The target is a gamma-glutamylcyclotransferase family protein from Spirochaetia.

Target sequence: MHTVFVYGTLKRGFRLHDHMEGARFLAEGVLHGHRMHKITWYPAICADPEYRVYGELFEVDDAILEVLDEVEDRGILYERHLKTVDVLSLNHSGSIEMSEGSGPISEQIQAFVYIYMHPLEDGLIASGRFEK

Starting nanobody, numbered sequentially along the chain: QVQLQESGGGLEQAGDSLRLSCAASGLTGPVLGSGWFRQAPGKEREFVAYILYIDGRTYYTNSVKGRFTISRDNAKNTVYLQMNSLKPEDTAVYYCARKLSVRIGGRTRPYHYWGQGTQVTVSS

The predicted pose of the binder on its target:
Amino acid sequence: MHTVFVYGTLKRGFRLHDHMEGARFLAEGVLHGHRMHKITWYPAICADPEYRVYGELFEVDDAILEVLDEVEDRGILYERHLKTVDVLSLNHSGSIEMSEGSGPISEQIQAFVYIYMHPLEDGLIASGRFEK
Amino acid sequence: QVQLQESGGGLEQAGDSLRLSCAASGLTGPVLGSGWFRQAPGKEREFVAYILYIDGRTYYTNSVKGRFTISRDNAKNTVYLQMNSLKPEDTAVYYCARKLSVRIGGRTRPYHYWGQGTQVTVSS
């Protein structure tokens, strides 16, 4: 089993999420030190200490990971890297948290992240949140 | 049933040009992308050039930028690699790859099919 952090079209409710069939949703997360851009209909991220990326953490088996490598054109468009992701926790009681910007970071997890292999110059998504 | 057939490999001298072709037959779904990869003796297979069909964007590994050009002829189901200014370090077996949307095990997923490879040898 592996943990993956997805920030684009593989997220729940997005165009390519069907490829996550059988994966277990763990939490929302934040990947610091990365900047997001929109290419055409999908996002890509690269290293940049001034930005952060929001996404979702999933547990996947080897079969799903193999499919994701094909979806992301691993070694062509994206490389798969192991990164530390801050876990965003929701209160177990369902209470609305008051923290602005982010809740307290109480847990970090190692997760695979697909990082773009080519220069990113246009289409900045400064919020780090890919939306429909 | 998907078959990819590379051609155009051979022995060249440094500075020469060579054009590789990759014809496809038996395509069972939409083609999402096509590319060229190479493997030199004792090394892992590496990406050389790739074209995405959805938007036509092309990608190249750094060592071939400005020298190699990928192109396609949709009518012939053929993808080309024009290799100019060849160097001895370009010596490798070159493989064509095609990414299709296919149904495997009741699931629709992307999948890369590979050719058998064609040898390119560049002498100094």

Every structure and binding outcome here is predicted, not measured.

Round 1. Per the model, K99Y probably lowers affinity sharply. The binder's CDR3 Lys99 forms a salt bridge with target Asp73 and a hydrogen bond to the target's Glu70 backbone. With tyrosine, no reliable pose emerges, suggesting that this acidic patch needs the positive charge.

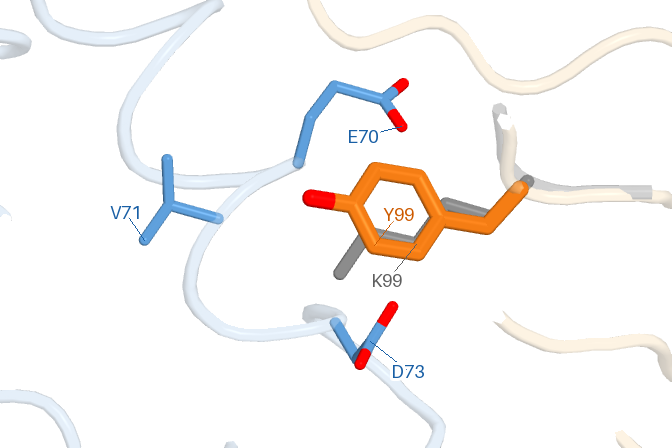
K99Y overlaid on the earlier pose near Glu70, Val71 and Asp73, with the old side chain gray, the new one orange and target residues blue. Only one of the repeated predictions is pictured each time, with dashes for its possible hydrogen bonds; only those that persist from model to model count as bonds in the text.

Round 2. Next to the running best, the Y50L variant is predicted to bind far worse. Tyr50, in CDR2, rests against target Ile76. Leucine keeps that contact and adds target Leu77, so hydrophobic contact alone seems insufficient to replace the aromatic ring.

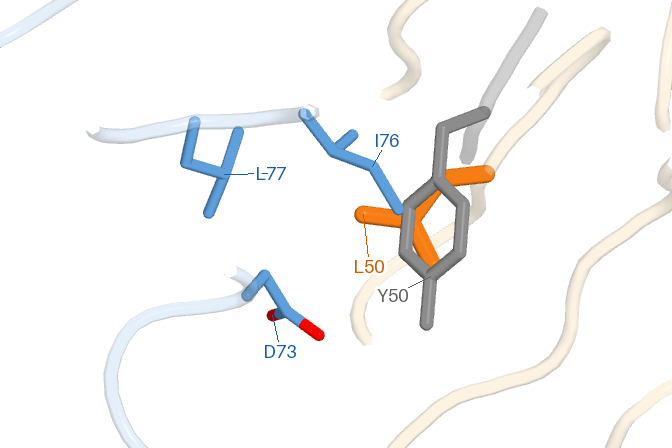
Y50L beside target Asp73, Ile76 and Leu77.

Round 3. Honestly, the G33A mutant looks like an improvement in the model. Neither residue at this CDR1 position holds a target contact, but binder Tyr50 now meets and hydrogen-bonds to target Asp73, and binder Lys99 bonds to the target's Val71 backbone. Alanine may help indirectly by restricting the loop. G33A joins the running best.

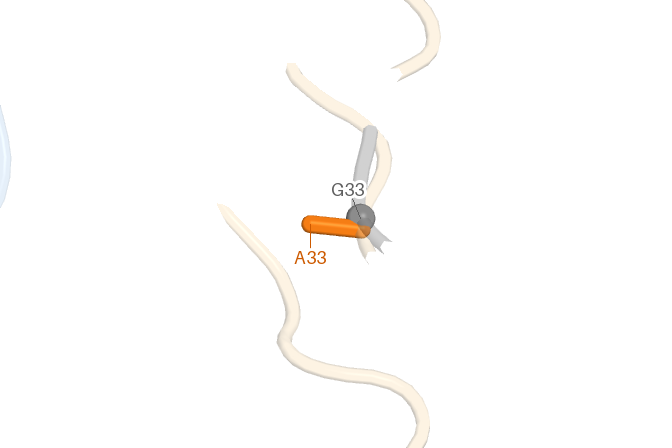
G33A, with no target residue close enough to draw.

Round 4. Predicted effect on affinity, Y50E with R107Q and Y111R: strongly detrimental. The binding mode becomes uncertain. In CDR3, Arg107 only grazes target Asp18, His19 and Glu21, and Tyr111 only grazes target Glu70. Placing glutamate near target Asp73 is a plausible culprit, though the substitutions are not separated.

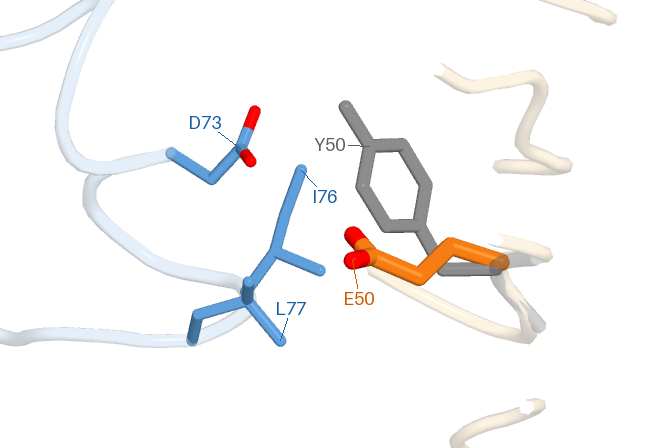
Y50E overlaid on the earlier pose near target Asp73, Ile76 and Leu77.

Round 5. Per the model, combining Y50L, L52V and R109K probably weakens binding greatly. Binder Leu52 normally lies against target Leu77, and binder Arg109 against target Val67. All three side chains shrink, and no convincing complex forms. Y50L already fares badly alone, so little can be inferred about the others.

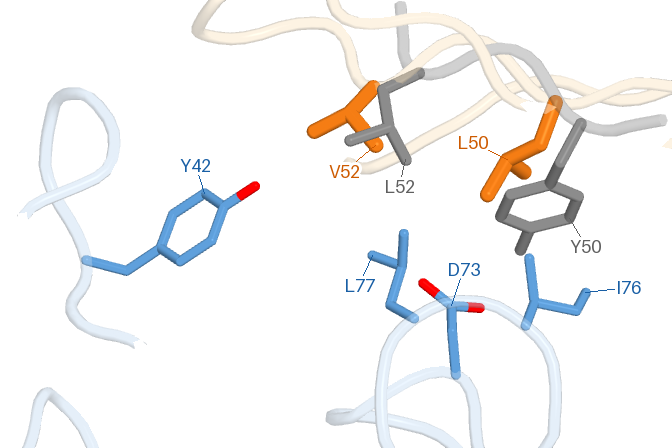
Y50L and L52V near target Tyr42, Asp73, Ile76 and Leu77.

Round 6. Next to the running best, the T58L variant is expected to bind about equally well. This CDR2 position makes no lasting contact before or after. Binder Tyr50 picks up target Leu77, while binder Lys99 loses its bond to target Val71. Thr58 stays.

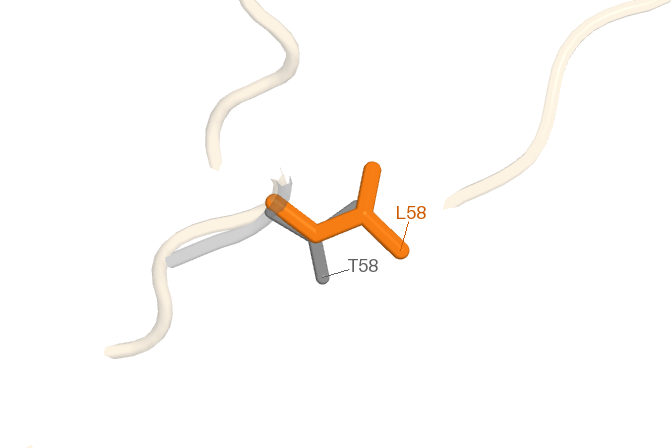
T58L, with no target residue within drawing range.

Round 7. Honestly, the R57Y mutant looks like a step backward in the prediction. Arg57, in CDR2, leans on target Ile39, whereas tyrosine meets target Thr40 instead. The long, flexible arginine may fit this loop better than a ring does.

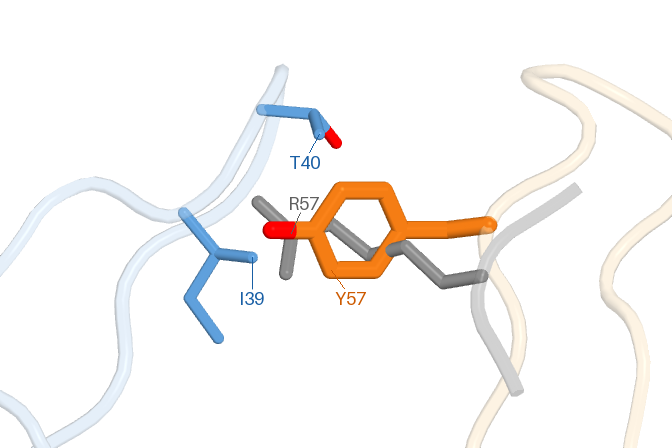
R57Y beside target Ile39 and Thr40.

Round 8. Computed effect on affinity, Y50G: strongly detrimental. Glycine removes both the ring that covers target Ile76 and the hydroxyl that bonds to target Asp73. The model cannot place the binder reliably, consistent with Tyr50 being an anchor.

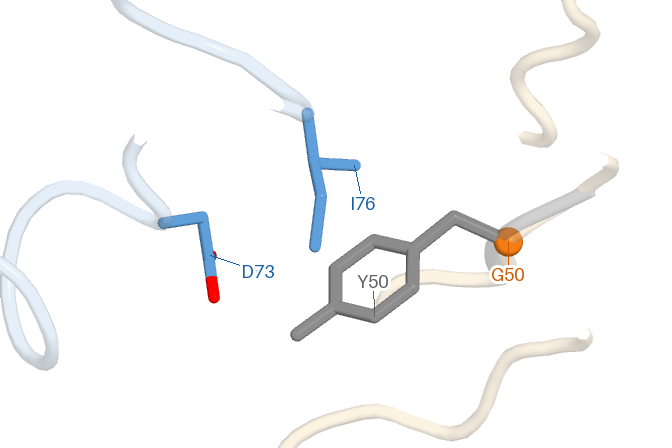
Y50G overlaid on the earlier pose near target Asp73 and Ile76.

Round 9. Per the model, R57W with Y59M and R107K probably cuts affinity substantially. Binder Trp57 spreads across target Ile39, Thr40 and Leu77, while binder Lys107 only brushes target Glu21. In CDR2, Met59 retains target His118 but gives up tyrosine's contact with target Leu77 and hydrogen bond to target Tyr116. Those losses may outweigh the added contacts, though no substitution is isolated.

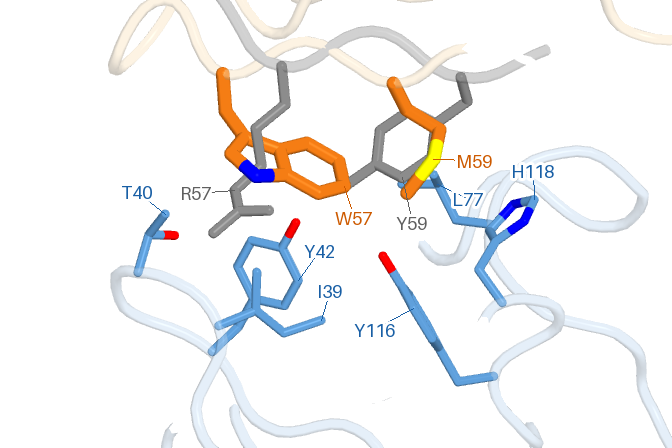
R57W and Y59M among target Ile39, Thr40, Tyr42, Leu77, Tyr116 and His118.

Round 10. Next to the running best, the Y59W variant is modelled as binding worse. Tryptophan preserves the contacts with target Leu77 and His118 and the hydrogen bond to target Tyr116, so the contacts do not explain the decline.

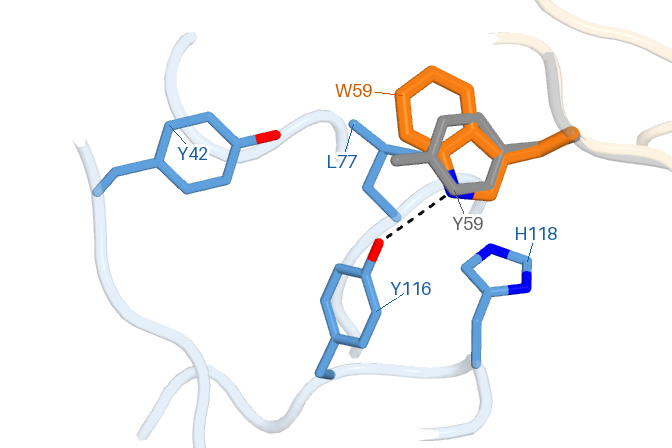
Y59W near target Tyr42, Leu77, Tyr116 and His118.

Round 11. Honestly, the I54E, T108N and H112R mutant looks like a predicted improvement. In CDR2, Glu54 keeps isoleucine's contact with target Trp41 and adds a salt bridge to target Arg15. In CDR3, Arg112 replaces histidine's hydrogen bond to target Glu70 with salt bridges to both Glu70 and Asp73, while position 108 still only skims target His19. Binder Asp55 gains hydrogen bonds to target Thr40 and Tyr42, although binder Lys99 and Arg109 shed some contacts. Better charge pairing is a likely explanation, and all three substitutions carry forward.

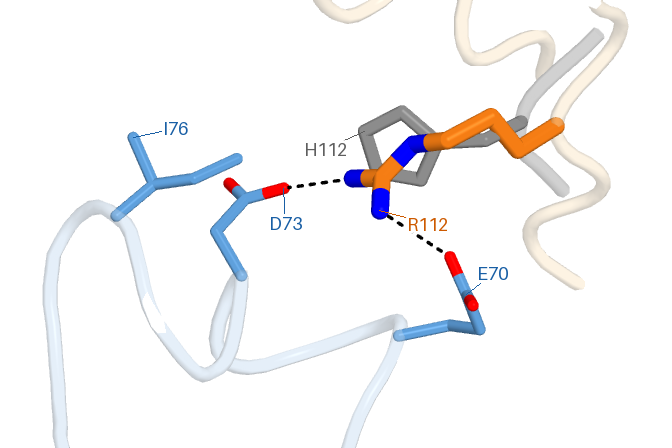
H112R beside target Glu70, Asp73 and Ile76.

Round 12. Predicted effect on affinity, S34A: essentially none. Neither serine nor alanine at this CDR1 position engages the target consistently. The running best is unchanged.

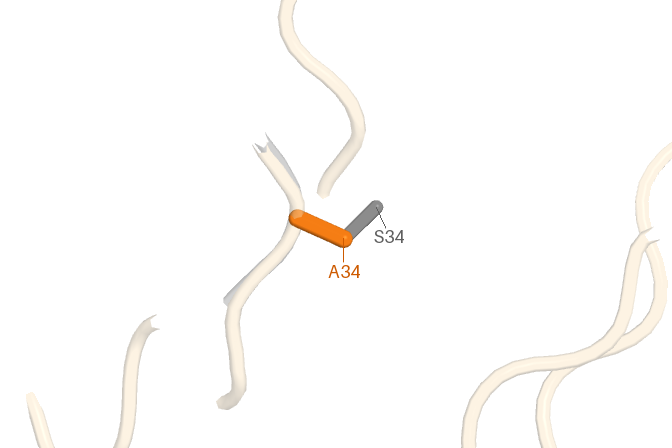
S34A, with no target residue near enough to show.

Round 13. Per the model, L52F with R57S and P110D probably reduces affinity severely. Binder position 52 loses target Leu77, and position 57 loses target Ile39. In CDR3, Pro110 sits against target Glu70 and Val71, whereas Asp110 meets target His19 instead, perhaps repelled by Glu70. Binder Asp55 also loses its hydrogen bonds. Any of the three substitutions could contribute.

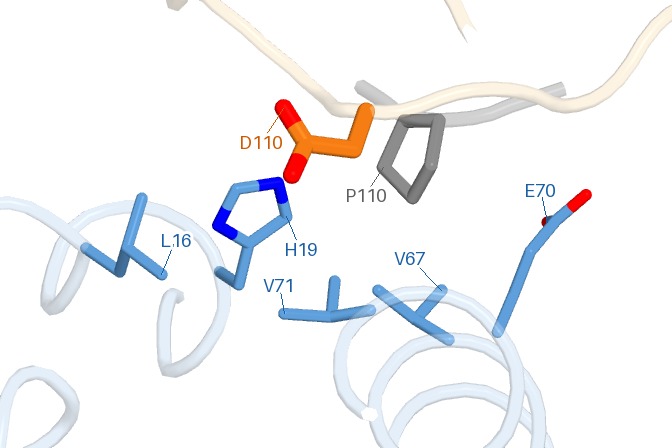
P110D near target Leu16, His19, Val67, Glu70 and Val71.

Round 14. Next to the running best, the Y50D, Y59R and K99H variant is predicted to bind far worse. No dependable pose remains. Both binder tyrosines around target Leu77 become charged, and mostly neutral histidine replaces the lysine paired with target Asp73, so several supports probably go at once.

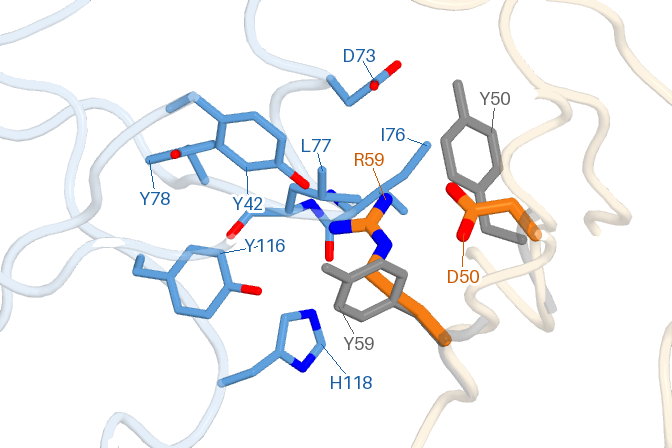
Y59R and Y50D overlaid on the earlier pose near target Asp73, Ile76, Leu77, Tyr116 and His118.

Round 15. Honestly, the Y50G, D55S and K99P mutant looks like a large step backward in the model. Its placement is unresolved. Binder Tyr50 and Lys99 can no longer hold target Asp73, and serine shortens the side chain bonding to target Thr40 and Tyr42. Y50G is already very costly alone, leaving the others' effects unknown.

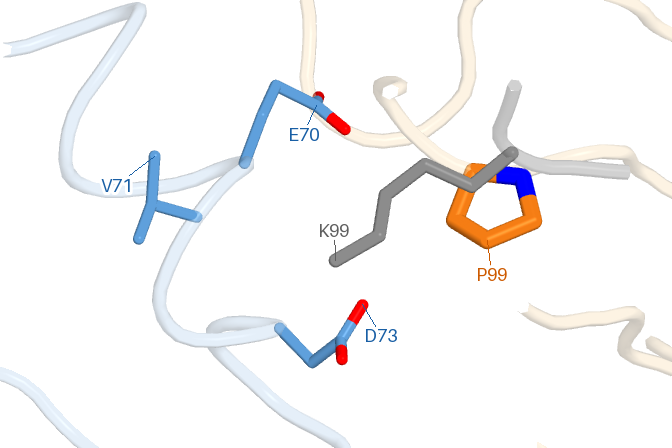
K99P overlaid on the earlier pose near target Glu70, Val71 and Asp73.

Round 16. Expected effect on affinity, Y50R: strongly detrimental. Arginine could in principle pair with target Asp73, yet the model finds no trustworthy arrangement. The neighboring target Ile76 and Leu77 apparently call for tyrosine's ring more than for a charge.

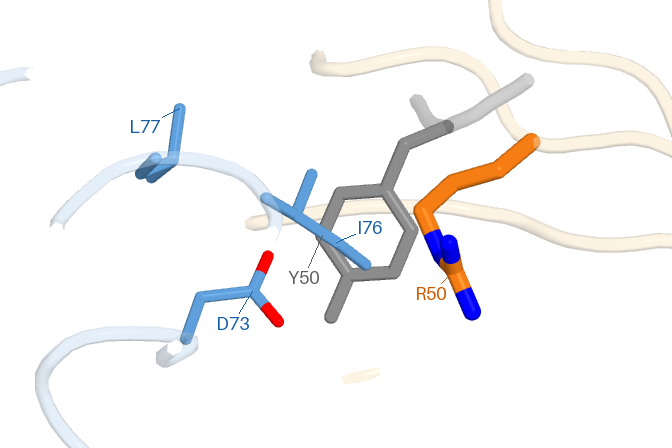
Y50R near target Asp73, Ile76 and Leu77.

Round 17. Per the model, S34A with T58L and Y111K probably boosts affinity. None of these positions holds a target contact before or after, and binder Arg107 loses a hydrogen bond to the target's Asp18 backbone, so contacts do not account for the gain. S34A and T58L each look neutral alone, which points to Y111K or the combination. All three enter the running best.

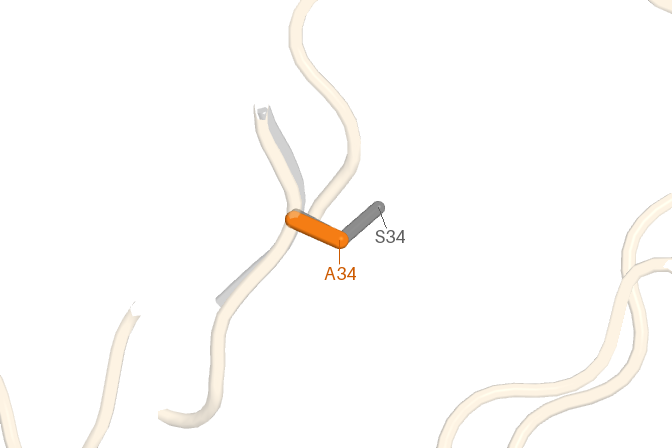
S34A, with no target residue close enough to appear.

Round 18. Next to the running best, the E54S variant is predicted to bind about equally well. Serine gives up the salt bridge to target Arg15 but still touches target Trp41 and now hydrogen-bonds to it, while binder Leu52 gains target Tyr42. The salt bridge therefore seems replaceable. Glu54 stays.

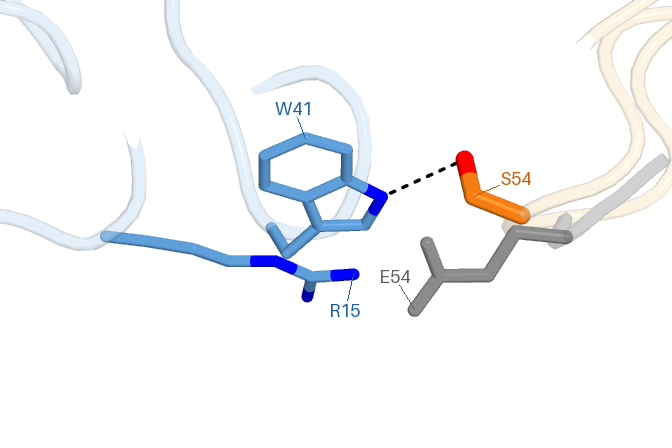
E54S beside target Arg15 and Trp41.

The best design is the one from round 17, carrying G33A, S34A, I54E, T58L, T108N, Y111K and H112R. It has a confidently modelled interface and is predicted to bind far better than the starting nanobody.

Final sequence: QVQLQESGGGLEQAGDSLRLSCAASGLTGPVLAAGWFRQAPGKEREFVAYILYEDGRLYYTNSVKGRFTISRDNAKNTVYLQMNSLKPEDTAVYYCARKLSVRIGGRNRPKRYWGQGTQVTVSS

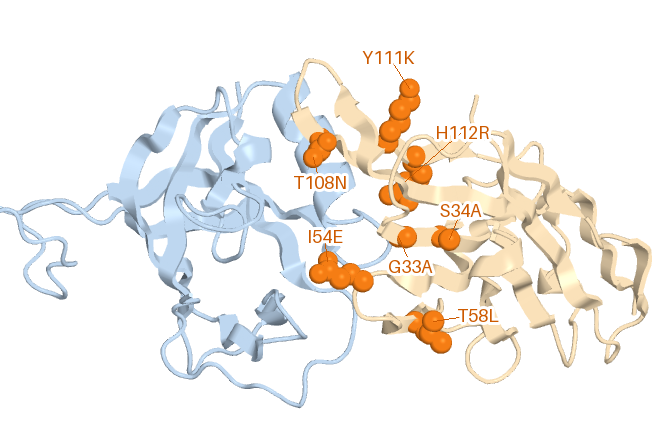
The final complex, with the target pale blue, the binder pale orange and side chains that differ from the start as orange spheres.

The predictions favor aromatic and hydrophobic cover for target Ile76 and Leu77, supplied by binder Tyr50, Leu52 and Tyr59 together with framework Phe37 and Phe47. Tyrosine suits positions 50 and 59, where it also hydrogen-bonds to target Asp73 and Tyr116, respectively. Target Glu70 and Asp73 appear to want positive partners, here binder Lys99 and Arg112, with binder Pro110 lying against target Glu70 and Val71.

Around this core, the favored design places binder Arg57 on target Ile39 and Asp55 by target Thr40 and Tyr42, with either glutamate or serine at binder position 54 beside target Trp41. Away from direct contact, alanine is preferred to glycine at binder position 33.

The predictions argue against replacing binder Tyr50, removing the charge at 99, introducing aromatics at 57 or enlarging 59 to tryptophan, even when the replacement keeps or adds contacts.